# Exploring substitutions in a nanobody against mouse non-secretory ribonuclease

The target is mouse non-secretory ribonuclease.

Target sequence: QAQILSQKFYTQHIYNSTYPRCDAVMRVVNRYRPRCKDINTFLHTSFADVVAVCGHPNITCNNLTRKNCHASSFQVFITFCNLTMPTRICTQCRYQTTGSVKYYRVACENRTPQDTPMYPVVPVHLDGTF

Starting nanobody, numbered sequentially like the target: DVQLVESGGGLVQPGGSLRLSCAASGFTFSDRFMGWFRQAPGKEREFIGAIEPPGDITYYAVSEKGRFTISRDNSKNTLYLQMNSLRPEDTAVYYCAADRSPRFGGRIESFGYWGQGTLVTVSS

Computed backbone of the complex, before any changes:
Amino acid sequence: QAQILSQKFYTQHIYNSTYPRCDAVMRVVNRYRPRCKDINTFLHTSFADVVAVCGHPNITCNNLTRKNCHASSFQVFITFCNLTMPTRICTQCRYQTTGSVKYYRVACENRTPQDTPMYPVVPVHLDGTF
Amino acid sequence: DVQLVESGGGLVQPGGSLRLSCAASGFTFSDRFMGWFRQAPGKEREFIGAIEPPGDITYYAVSEKGRFTISRDNSKNTLYLQMNSLRPEDTAVYYCAADRSPRFGGRIESFGYWGQGTLVTVSS
Repeated sequence: QAQILSQKFYTQHIYNSTYPRCDAVMRVVNRYRPRCKDINTFLHTSFADVVAVCGHPNITCNNLTRKNCHASSFQVFITFCNLTMPTRICTQCRYQTTGSVKYYRVACENRTPQDTPMYPVVPVHLDGTF
Repeated sequence: DVQLVESGGGLVQPGGSLRLSCAASGFTFSDRFMGWFRQAPGKEREFIGAIEPPGDITYYAVSEKGRFTISRDNSKNTLYLQMNSLRPEDTAVYYCAADRSPRFGGRIESFGYWGQGTLVTVSS
């Protein structure tokens, strides 16, 4: 389950496009969804950098019940996507794109056998930005 | 070779405004994340903000609180920084910066081309 979640985290939250418009980058996020995702946050950082954040001290997640969250020590560029025009064809939804510079908090779990063998602990959820 | 040349610095009174320009050459300007940094005497270089290609989305350090506006004119290969409501603590050398690569941009650490800087002095 963590393998699927870490790949989903990569797809949803790691910004790896040279054209940072939400309309374009959200097509991949929405590809197999029954409805377009309402909001989404992309971190302008590498997956390896977020994995390194998983090594930071444990902190309590926003839901106050999980304690497998880790905060970044530096701010990153963030592209925030907010749905403005839902469509029945999810690759055609339109988004407002907003840029910001914030710290982030991720939840991390041990890798599964199907995760990359390079990383024993991987991010599985973007808990928030601040 | 990549060149970034800042201009428009000078002496300005508190509360005043100043517009900095950065002329760019040696790369495809319209494909590149561009940014502004500054360095006050005795301090580390500070990120001010950035603008993504082709120029709609901007990213600002929280500390600027809406006083500064970044824009670009891709037809002139020029990056701008409009600074309003200037304060003595804005005194610094201001640097134009470009991301190292058009393929992977948009990280503060990825800026790898720098101008020589232009001095802004805000004197009370």

All structures and binding effects here are computational predictions, not experimental measurements.

## R107G and F111T

Both substitutions fall in the nanobody's CDR3 loop, where Arg107 rests against target His44 and Thr45, and Phe111 against target Phe77. The mutant is predicted to bind far more loosely than the parent sequence, which stays.

No reliable binding pose emerges. Shrinking both side chains probably removes important packing, though their effects cannot be separated.

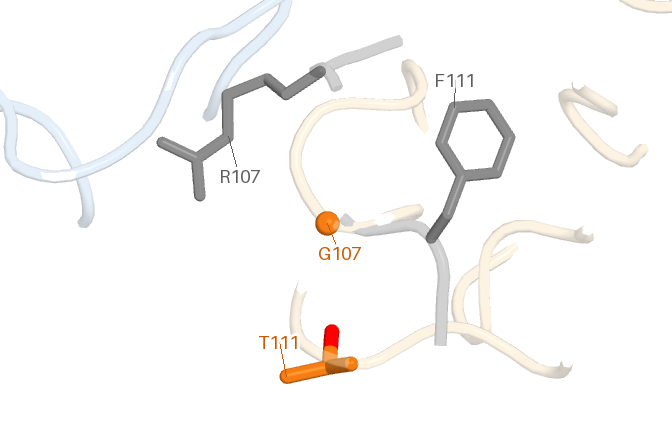
R107G and F111T, with the old binder overlaid on the new pose and no target residue close enough to draw (in close-ups, old side chains are gray, new ones orange and target residues blue). Throughout, dashed lines are the polar contacts of just the one model drawn; the text follows the consensus of the predictions, so the two can differ.

## Y59S

In CDR2, Tyr59 lies against target His44, Phe77, Gly99 and Ser100 and hydrogen-bonds to Thr79. The binding prediction for Y59S is a large loss, so tyrosine stays.

The mutant cannot be placed with confidence. Serine keeps a hydroxyl but likely lacks the reach and surface of the ring.

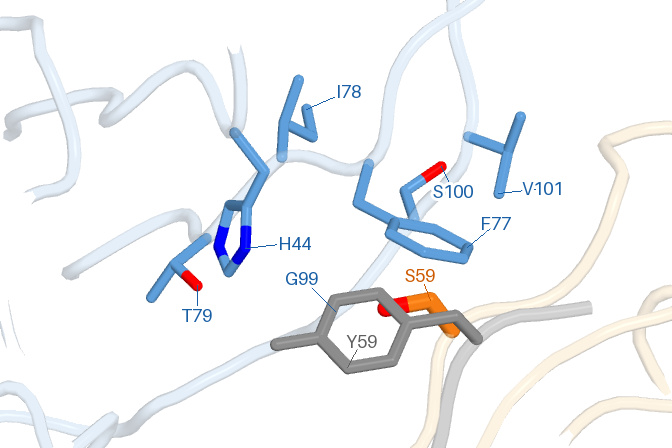
Y59S with target residues including His44, Phe77 and Thr79.

## I57E

Ile57, also in CDR2, contacts target Thr97. With I57E, the target is expected to be held far more weakly, and the substitution is dropped.

The complex becomes uncertain, perhaps because a charged carboxylate is costly to shield from water where a hydrophobic side chain used to sit.

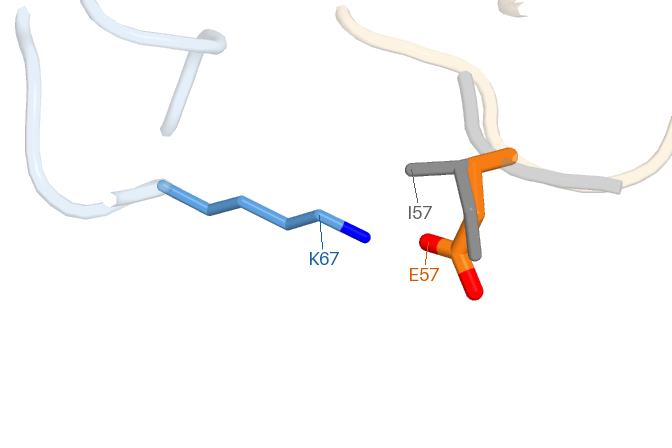
I57E with target Lys67, the old binder overlaid on the new pose.

## T58N and F104V

Thr58 in CDR2 grazes target Gly99, and Phe104 in CDR3 grazes target Thr18. This pair is predicted to be looser than the parent sequence and is set aside.

Asn58 keeps its light contact, while Val104 has no stable partner. Binder Ile57 shifts from target Thr97 to Pro20 and Arg21, and binder Arg103 gains a backbone hydrogen bond to target Ser17. Binder Tyr59 and Ile108 lose their packing with target Ser100 and Phe77, respectively, which may outweigh those gains.

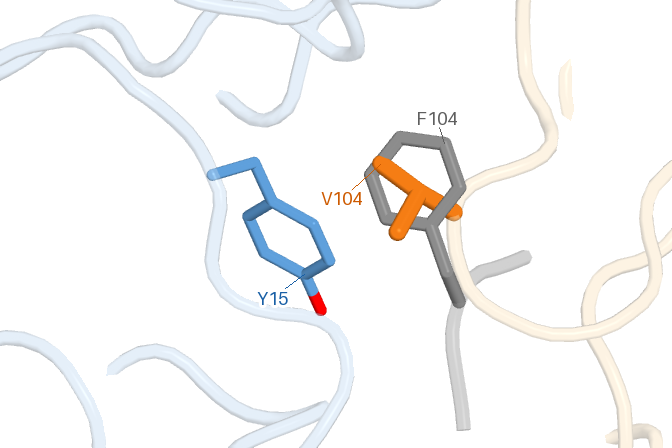
F104V with target Tyr15.

## Y59V

Valine replaces binder Tyr59, whose ring meets target His44 and Phe77. The computed effect is a large loss of binding, so the parent sequence stands.

Again there is no dependable pose. Since neither a small polar nor a small hydrophobic residue serves here, the site probably needs tyrosine's size, its hydrogen bond to target Thr79, or both.

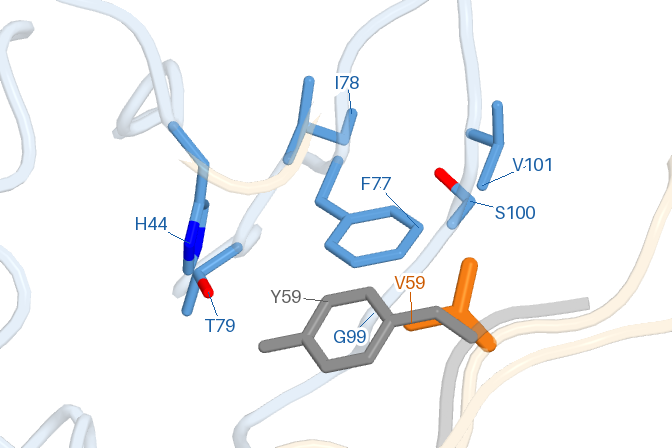
Y59V with target residues including His44, Phe77 and Thr79.

## R107F

This substitution puts a ring in place of binder Arg107, the neighbor of target His44 and Thr45. Were it adopted, the predicted hold would be far weaker, so arginine remains.

The mutant finds no convincing placement. Bulk alone seems insufficient, and arginine's flexibility or charge may suit this polar loop.

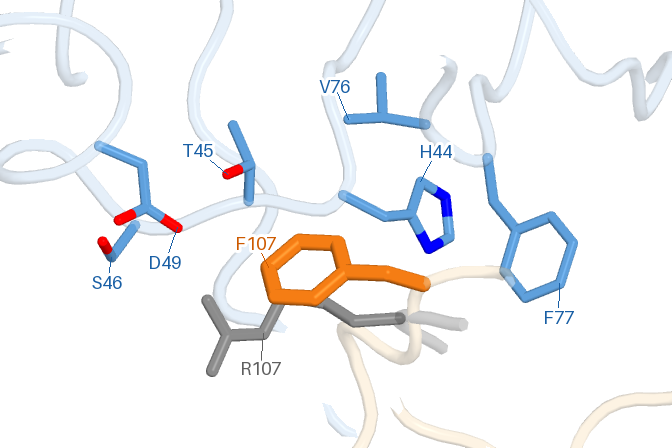
R107F with target residues including His44, Thr45 and Asp49.

## E109K

Glu109 in CDR3 only brushes target Phe74, and lysine reverses its charge. The mutant is predicted to bind more tightly and becomes the parent sequence.

Lys109 makes no lasting contact, so direct interactions do not explain the gain. A more favorable charge near target Asp49 is one possibility.

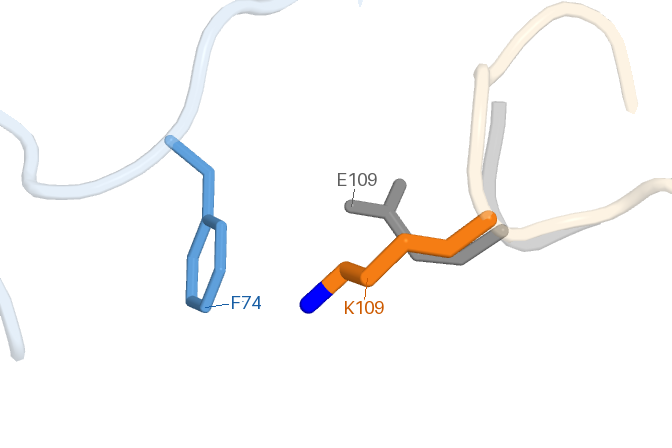
E109K with target Phe74.

## P54W

Pro54 in CDR2 has no consistent contact with the target. The binding prediction for P54W is a gain, and it joins E109K in the parent sequence.

Trp54 lightly touches target Thr18 and Pro20. Binder Lys109 gains a salt bridge to target Asp49, while binder Glu52 loses a hydrogen bond to target Tyr15. With so little contact from the ring, the benefit may be indirect.

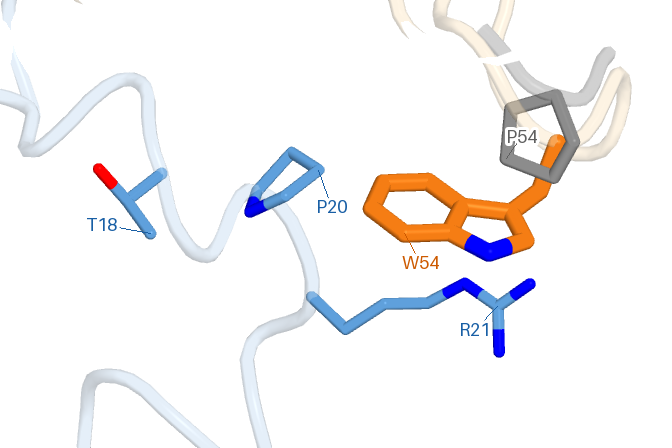
P54W with target Thr18, Pro20 and Arg21.

## G105Y and G106H

In CDR3, Gly105 skims target Tyr15, and Gly106 makes a backbone hydrogen bond to target His44. With both replaced, the expected grip is far weaker, so the glycines stay.

Tyr105 packs against target His44, Thr45 and Ser46 and hydrogen-bonds to that loop's backbone, while His106 meets target Phe77. Despite these and other new contacts, binder Tyr59 and Arg107 both lose target His44, and Tyr59 loses its bond to target Thr79. The added bulk seems to displace more valuable interactions.

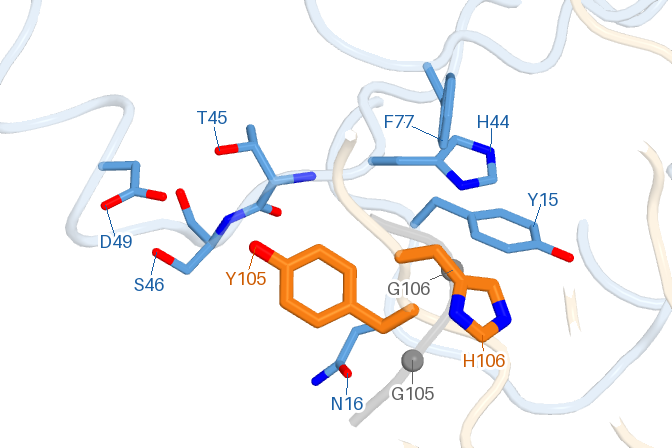
G105Y and G106H with target residues including His44, Thr45, Ser46 and Phe77.

## F33I and D56A

Phe33 in CDR1 leans on target Phe77, and Asp56 in CDR2 forms a salt bridge with target Arg21. The mutant is modelled as far looser than the parent sequence and is discarded.

Its pose is unresolved. Losing the aromatic contact, the charge pair or both could be responsible.

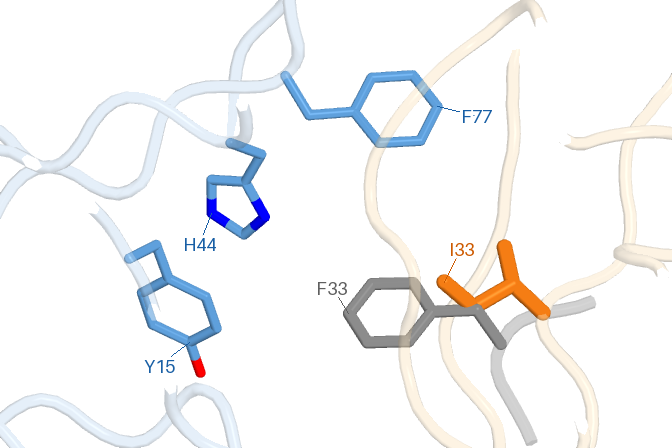
F33I with target Tyr15, His44 and Phe77.

## I108L

Ile108 in CDR3 sits against target Val76 and Phe77. The computed effect of I108L on binding is essentially no change, and isoleucine is retained.

Leu108 keeps the Phe77 contact but not Val76, and binder Asp56 gains a hydrogen bond to target Tyr19. A similarly sized hydrophobic residue appears adequate.

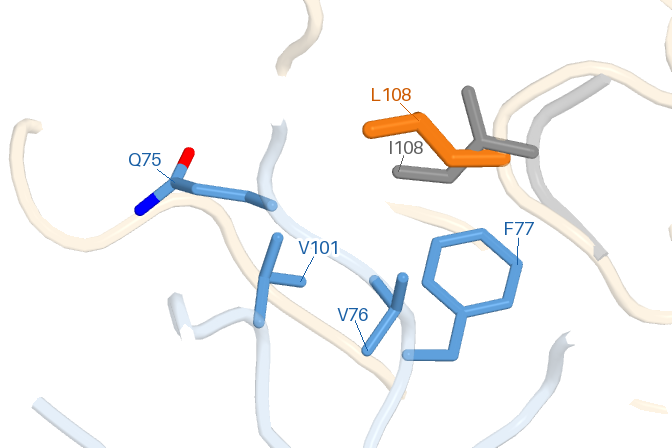
I108L with target Gln75, Val76, Phe77 and Val101.

## I108N

Here a polar amide replaces binder Ile108 beside target Val76 and Phe77. If adopted, it is predicted to hold the target far more weakly, so the parent sequence is unchanged.

Asn108 still reaches target Phe77, but binder Phe111 no longer does. CDR2 gains contacts, while binder Gly106 and Lys109 lose their bonds to target His44 and Asp49, respectively. Given that leucine is tolerated, hydrophobicity here probably helps seat CDR3.

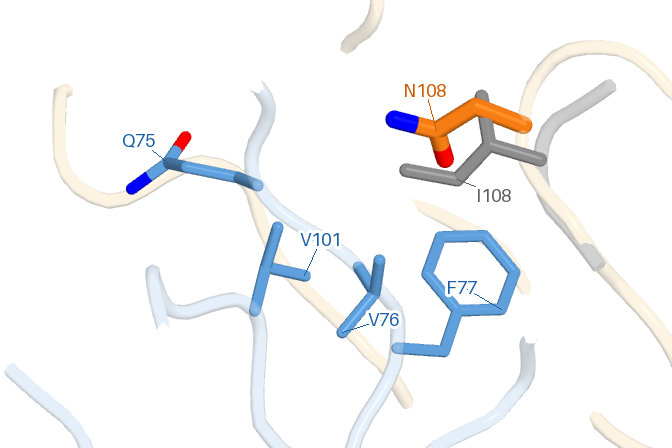
I108N with target Gln75, Val76, Phe77 and Val101.

## F33L and R107L

Binder Phe33 contacts target Phe77, and binder Arg107 now lies along target His44, Thr45 and Ser46. The double leucine mutant is predicted to be far looser and is not kept.

No trustworthy pose results. That fits the other mutants lacking Arg107, although F33L may also contribute.

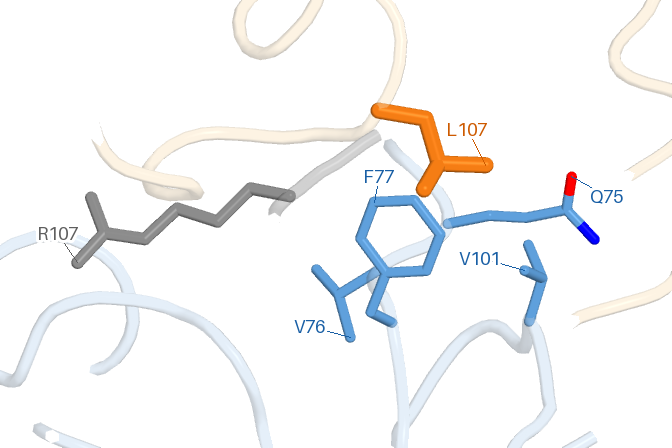
R107L with target Gln75, Val76, Phe77 and Val101, the old binder overlaid on the new pose.

## E52N and W54P

In CDR2, Glu52 just reaches target Pro20, and Trp54, which reverts here to proline, brushes target Thr18 and Pro20. The binding prediction is a gain, and both substitutions are carried forward.

Asn52 has no persistent contact, Pro54 grazes target Arg21, and binder Lys109 loses its salt bridge to target Asp49. These contacts do not explain the improvement. However, only E52N separates this mutant from the earlier E109K parent sequence, which points to a benefit from that substitution, perhaps through removing a poorly paired charge.

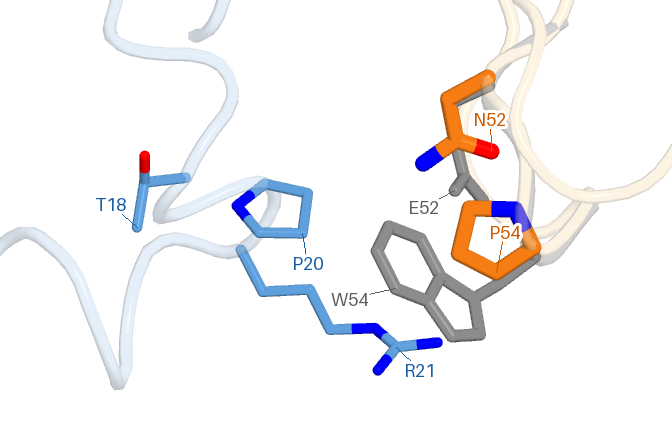
E52N and W54P with target Thr18, Pro20 and Arg21.

## The final design

The best design overall carries E52N and E109K and is predicted to bind far better than the start, with a confidently modelled interface.

Final sequence: DVQLVESGGGLVQPGGSLRLSCAASGFTFSDRFMGWFRQAPGKEREFIGAINPPGDITYYAVSEKGRFTISRDNSKNTLYLQMNSLRPEDTAVYYCAADRSPRFGGRIKSFGYWGQGTLVTVSS

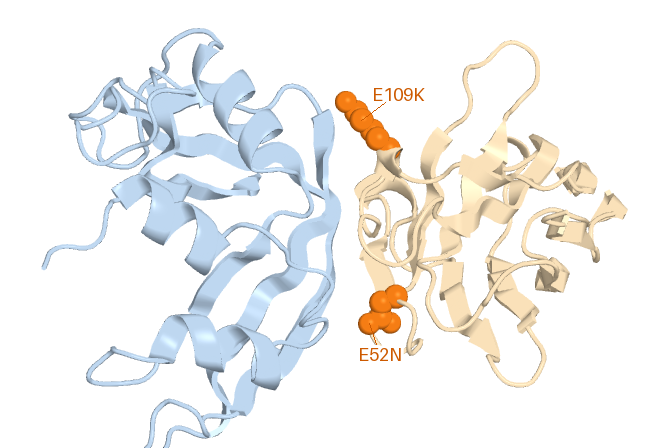
The final complex, with the target pale blue, the binder pale orange and the E52N and E109K side chains as orange spheres.

## What this target wants from a binder

The predictions favor hydrophobic packing around target Phe77, supplied by binder Phe47, Ala50, Tyr59, Ile108 and Phe111. Position 59 prefers tyrosine, which also hydrogen-bonds to target Thr79, over small side chains. Position 108 accepts isoleucine or leucine but not polar asparagine.

Along the target's His44 to Ser46 loop, they favor binder Arg107 with glycines at 105 and 106. Binder Ile57 is best left hydrophobic against target Thr97. Binder Phe33, which ends up on target His44, and Asp56, paired with target Arg21, also look worth keeping, though like Phe111 and the glycines they are only changed in paired substitutions.

The predicted gains that last come from replacing glutamates that contribute little contact, with asparagine at 52 and lysine at 109. The predictions disfavor trimming the central aromatic residues, putting polar groups into hydrophobic contacts and crowding the CDR3 glycines, even when that creates new contacts.